# Recognizing a mixed polar and apolar surface on L-fuculose-phosphate aldolase

A surface that mixes charged and apolar groups poses a problem for a binder: covering the apolar groups is favorable, but it can strip water from the charges beside them. This site on L-fuculose-phosphate aldolase from Actinomycetota set that problem for an 89-residue minibinder. All structures and outcomes here came from a computational model, and nothing was tested at the bench.

Target sequence: MNYVPGDLRDQLAHVGYDVVQAGLVCGSGGNLSARIPDEDAIWITASGTWLDRLSRPSFVPVDITDGEVVAIGNMPPPRIEPTSELALHLALYRARPDVNAVVHLHPQTALLLDALGEHIRIVTTDHAFYLRRVSTVPFRLPGTTELAALTAAMAADGTDCLVLSQHGCVVMGDSVELAHKRARNLEEAATLTYRALAAGRLENLRDCPEAFLDRLAGSAAVTV

Starting binder: MISEKELDKELEFFKALFKHEYGEDKLNEISDELLRKQAGNYYYLGYVPYEEFLKEVEEDNKILADFFKDLYENGGKIYHDFYRKNFRR

The binder's helix 5 lay along the target helix bearing D10, H14 and Y17. The loop after binder helix 3 met an apolar patch around target W43, I72 and M75, while binder E10, in helix 1, formed a salt bridge with target R56. Each mutant was made from, and compared with, the best design so far, called the working design.

## The apolar patch and the end of helix 5

The loop mutations Y47F and R88Y together made the design more likely to bind, by the model. F47 kept the tyrosine's packing against target W43, P61, I72, M75 and P78, losing only P76. Where R88 had found no steady partner, Y88 brushed target V4, H14, E177 and H180. The mutations' contributions could not be separated in this mutant, and both were carried forward.

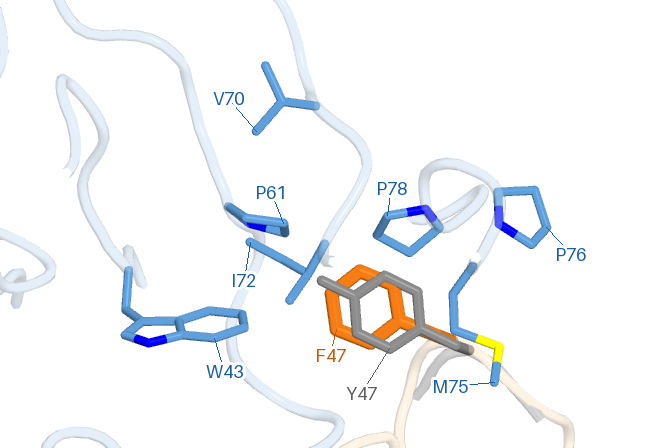
Y47F beside target W43, I72 and M75, with the old side chain gray, the new one orange and target residues blue. These views use one predicted model apiece and draw its polar contacts as dashes; the description keeps to bonds found in a majority of the models.

Adding V48I and F87Y raised the predicted likelihood of binding again, and both joined the working design. Loop residue 48 still rested on target M75, and residue 87 in helix 5 on target P5. The slightly larger side chains may have fitted more closely, but the unchanged partners did not explain the gain.

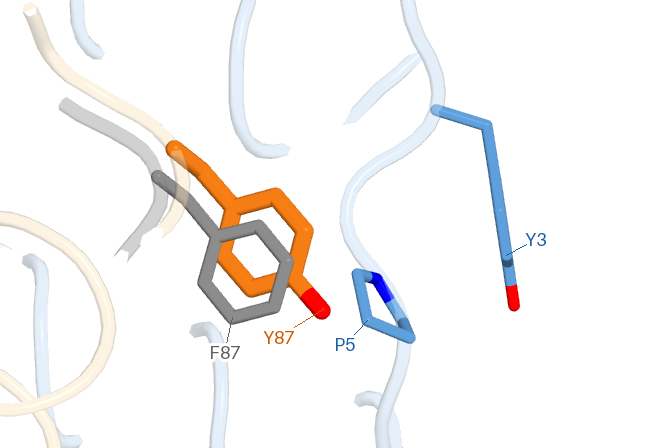
F87Y with target Y3 and P5.

## Backbone hydrogen bonds

A mutant carrying M1E and Y43R was far less likely to bind, by the model, and was set aside. The binder's first residue lost its faint contact with target G73 and N74. In helix 3, R43 kept the tyrosine's backbone hydrogen bond to target R9 and added a salt bridge to target D7. The new ion pair evidently did not repay whatever the mutations cost.

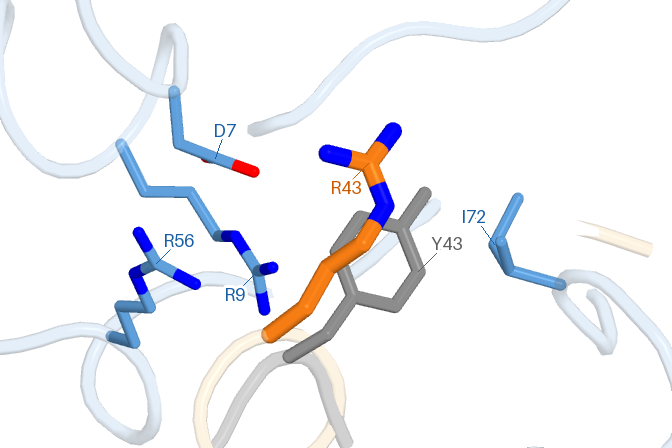
Y43R near target D7, R9 and R56.

Y83Q, in helix 5, left the modelled chance of binding about the same and was not adopted. The tyrosine had packed against target V4, P5, Q11 and H14 and hydrogen-bonded to the P5 backbone. Glutamine lay against target Y3 and H14 and bonded to the V4 backbone instead. Keeping a polar link to this target loop may have compensated for losing the ring.

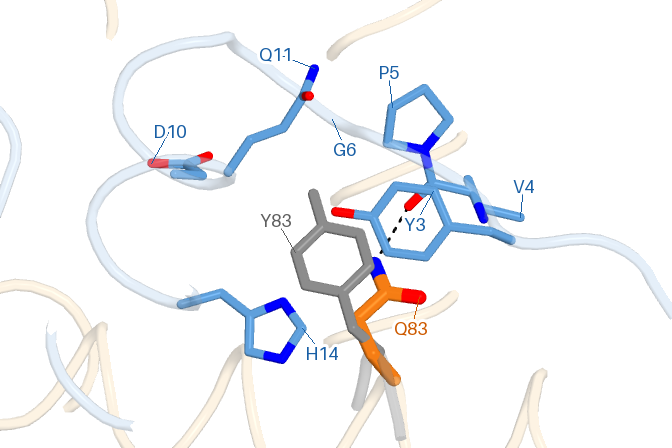
Y83Q among target Y3, V4, P5 and H14.

The reversion F47Y made binding less likely in the model. The restored tyrosine hydrogen-bonded to the backbone of target V70 and reached P76 and P77, but it left target W43 and P61. This suggested that the ring's seating in the apolar patch mattered more than an added hydrogen bond. F47 stayed.

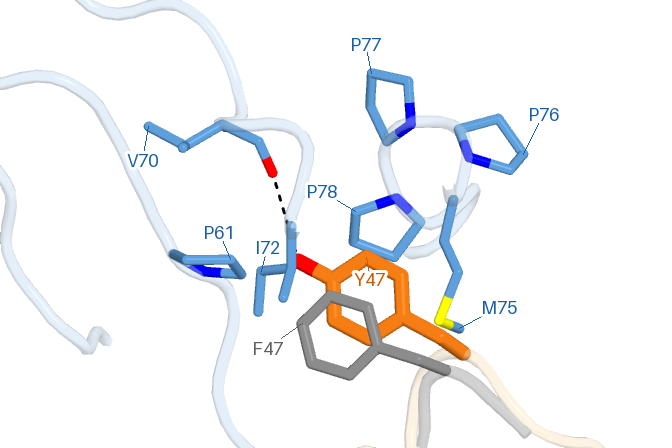
F47Y with target P61, V70, M75 and P77.

## Around the target's acidic helix

With M1F and H80Y, the design was predicted to be about as likely to bind as before, and neither was kept. F1 settled against target N74, which methionine had only grazed. In helix 5, Y80 covered target H14, Y17 and D18 as histidine had, but lacked its hydrogen bond to H14. Binder Y88 took up a bond to that residue, perhaps balancing the loss.

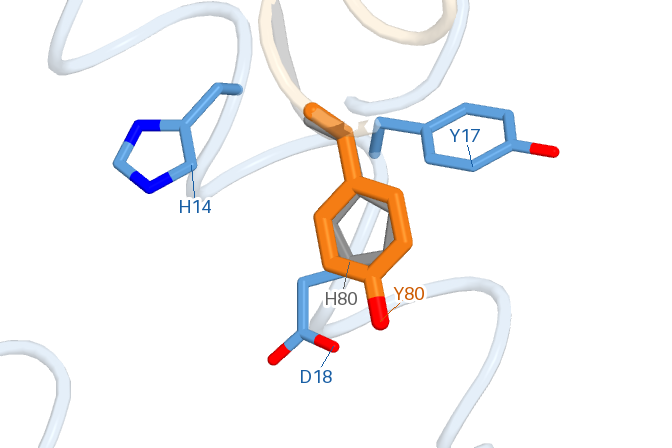
H80Y against target H14, Y17 and D18.

The model rated the E10Y and Y44V mutant far less likely to bind, so the working design stood. Binder residue 10 shed its like-charge approach to target D7 and packed against target G6, but its salt bridge to target R56 became a hydrogen bond. In helix 3, the short valine gave up Y44's packing on target I72 and M75 and scarcely reached R56. Either loss could have been responsible.

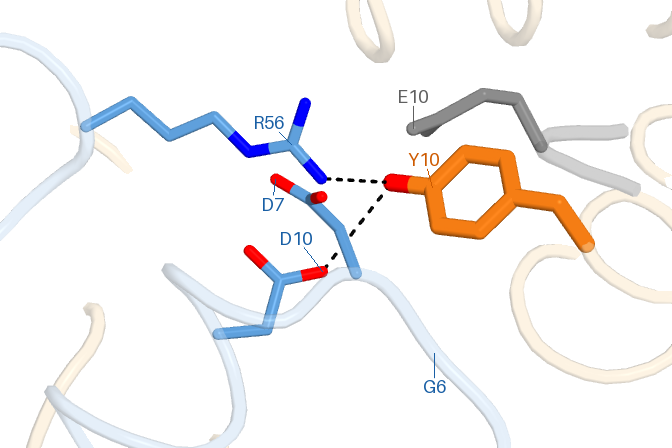
E10Y near target G6, D7 and R56.

Y79F alone made the design more likely to bind, by the model, and entered the working design. This helix 5 tyrosine had hydrogen-bonded to target D10 and packed against D10, A13 and H14; phenylalanine retained only the packing on D10. Meanwhile, binder Y88 gained a hydrogen bond to target H14. A carboxylate is well solvated by water, so the hydroxyl's bond may not have been worth its cost in desolvation.

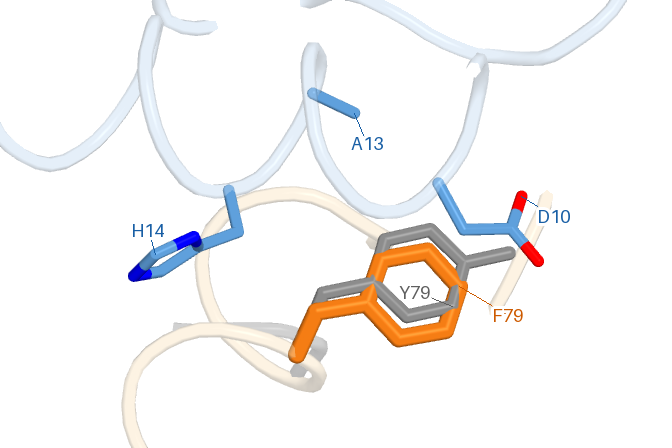
Y79F beside target D10, A13 and H14.

Y43K sharply lowered the predicted likelihood of binding and was discarded. Like arginine, lysine preserved the backbone bond to target R9 and paired with target D7. Here the loss belonged to position 43 alone. A plausible reading of both mutants was that a flexible cation in an exposed salt bridge replaced an aromatic ring poorly.

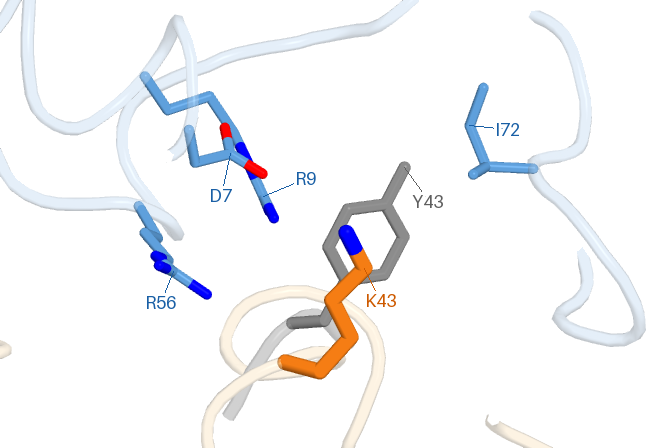
Y43K near target D7, R9 and I72.

F79I made no appreciable difference to the modelled likelihood of binding, and F79 remained. Isoleucine touched target D10, as phenylalanine had, and also reached target H14. The position thus appeared to accept an apolar side chain with or without a ring.

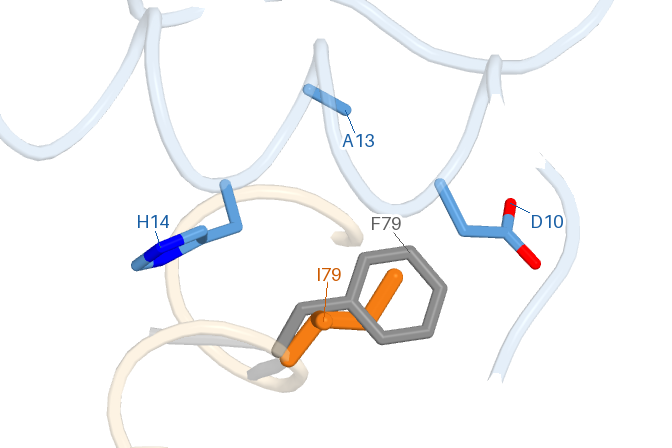
F79I with target D10, A13 and H14.

## The binding face of helix 5 and its surroundings

Combining G76W and Y83S left the binder far less likely to bind, by the model, and neither was retained. Glycine had only skimmed target A13, H14, Y17 and L54, whereas tryptophan pressed against target Y17, D52 and R53 and made a backbone hydrogen bond with L54. Serine lost Y83's bond to the target P5 backbone and most of its packing. Crowding at one position and a gap at the other were both possible causes.

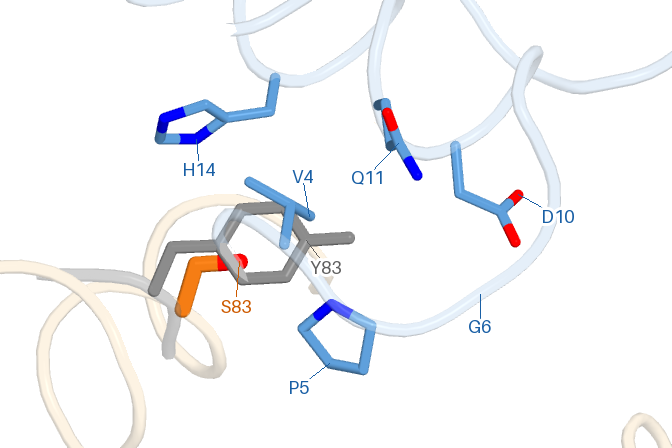
Y83S beside target V4, P5 and H14.

Binding also became far less likely in the model with H80Y and Y83M, which were dropped. Y80 kept histidine's packing but lost the hydrogen bond that H80 now made to target D18. M83 lay on target Y3 and H14 without the tyrosine's backbone bond, and binder Y87 lost contact with target P5. The earlier tolerance of H80Y cast suspicion on methionine, although the background had since changed.

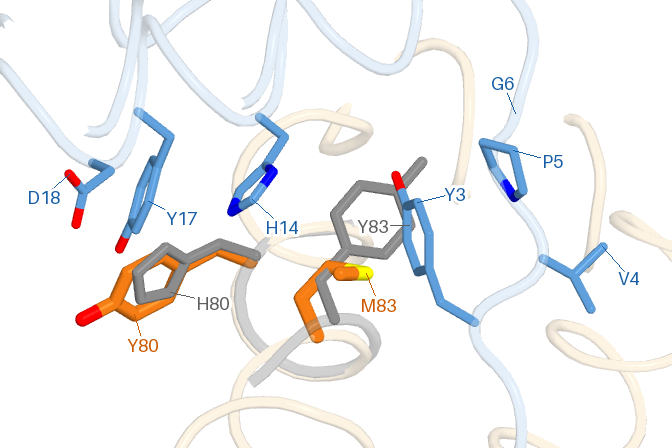
Y83M and H80Y along target Y3, P5, H14, Y17 and D18.

G76M by itself produced a large fall in the computed likelihood of binding, so glycine stayed. Methionine turned glancing contacts into packing on target A13 and Y17 and reached D52. Elsewhere, binder Y72 lost its packing on target P57, as did binder Y83 on target P5. A bulky side chain here probably disturbed the close approach of helix 5.

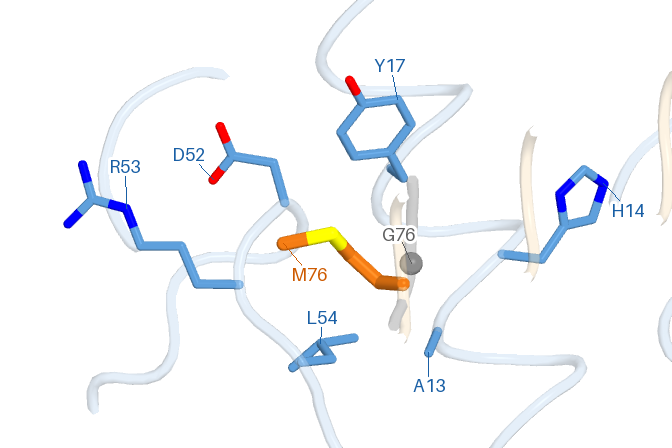
G76M among target A13, Y17, D52 and L54.

The F14W and Y83I mutant was less likely to bind, by the model, and was not pursued. In helix 1, W14 packed against target R56, which phenylalanine had hardly reached. I83 kept contact with target V4 and H14 but lost both the packing and the hydrogen bond at P5. That loss may have outweighed the added contact, though neither mutation was isolated.

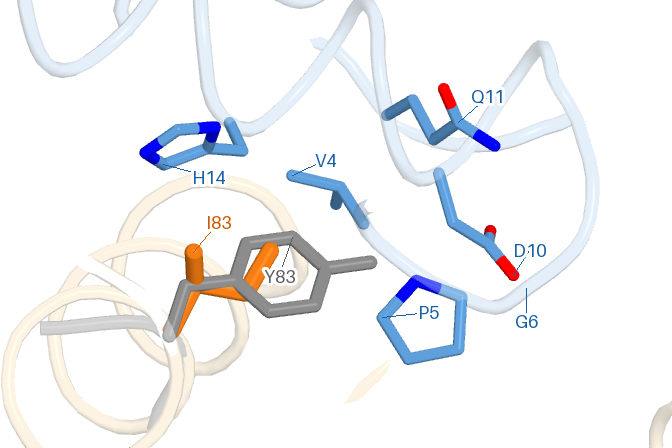
Y83I with target V4, P5 and H14.

Pairing Y83F with Y88W reduced the predicted chance of binding, and both tyrosines were retained. W88 exchanged a hydrogen bond to target H14 for one to target H180 and spread over Q11, H14, V176 and E177 as well. Lacking the hydroxyl, F83 left target V4 and P5 for Y3 and Q11 while staying on H14. The broader contact at 88 apparently failed to make up for releasing target P5.

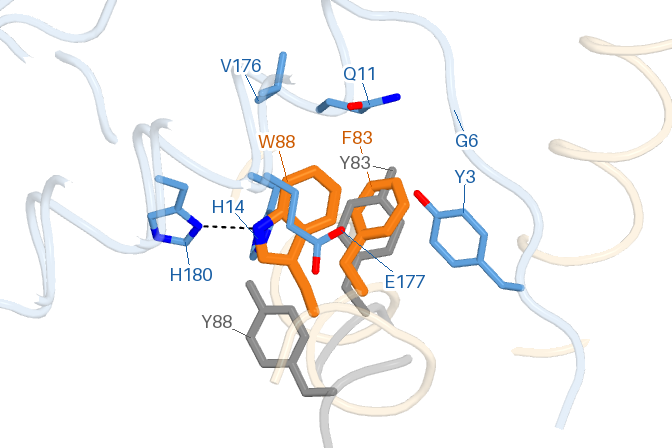
Y83F and Y88W near target Y3, Q11, H14, E177 and H180.

G76Y with R89H gave a mutant that the model judged far less likely to bind, and it was rejected. In place of glycine's light contacts, Y76 packed against target Y17, D52, R53 and L54, with a backbone hydrogen bond to L54. The binder's terminal residue lost a faint contact with target N2. Given the G76M result, bulk at 76 was the likelier cause.

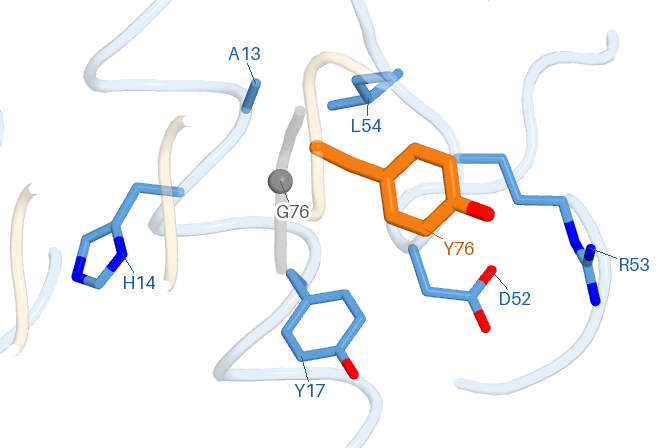
G76Y against target Y17, D52, R53 and L54.

## The apolar patch and the acidic helix together

With F47M and F79H, the modelled likelihood of binding fell steeply, and the working design was unchanged. Methionine held target W43, I72 and M75 but lost the ring's contacts with P61 and P78. H79 still lay against target D10 and restored a hydrogen bond to it. Poorer coverage of the patch and renewed polarity at 79 could each have contributed.

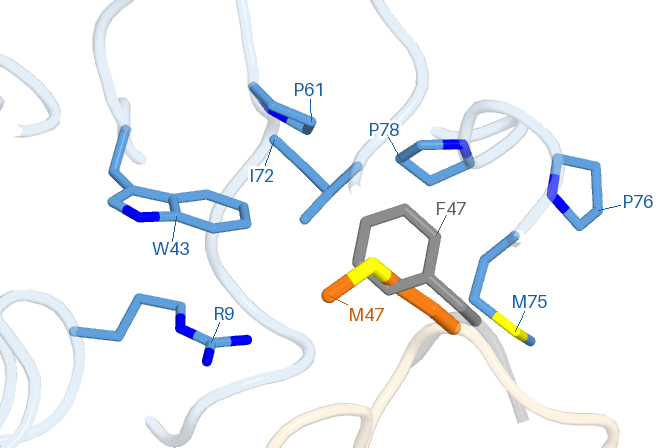
F47M among target W43, P61, I72, M75 and P78.

## What the site favored

The best design of the series carried Y47F, V48I, Y79F, F87Y and R88Y. By the model, it was far more likely to bind than the starting design, and its interface was predicted with confidence.

Final binder: MISEKELDKELEFFKALFKHEYGEDKLNEISDELLRKQAGNYYYLGFIPYEEFLKEVEEDNKILADFFKDLYENGGKIFHDFYRKNYYR

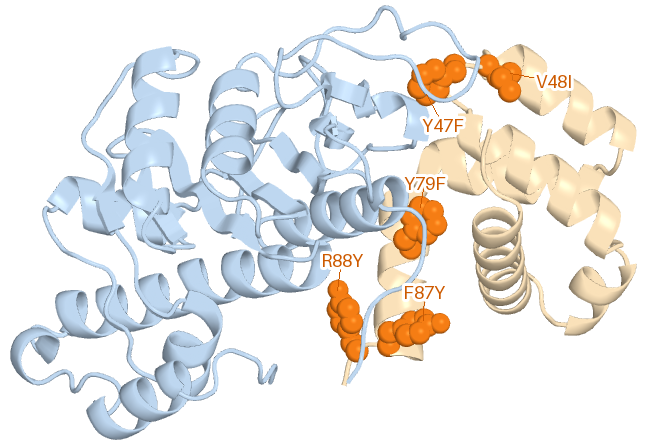
The final complex, with the target pale blue, the binder pale orange and side chains that differ from the start as orange spheres.

The predictions favored phenylalanine at binder position 47, seated against target W43 and P61, with Y44 covering neighboring target I72 and M75. Along helix 5 they favored glycine at 76, an apolar residue such as phenylalanine or isoleucine at 79, and a side chain at 83 able to hydrogen-bond to the target backbone, as tyrosine and glutamine did. The best design also kept binder Y43, H80 and the salt bridge from E10 to target R56. Support for E10, Y44, I48, Y87 and Y88 came only from paired mutations.

The predictions argued against bulk at 76, a cation at 43 and a hydroxyl on the ring at 47 or 79. Less certainly, they argued against small or apolar replacements at 83. An added salt bridge or hydrogen bond was, on its own, a poor guide to predicted binding on this surface.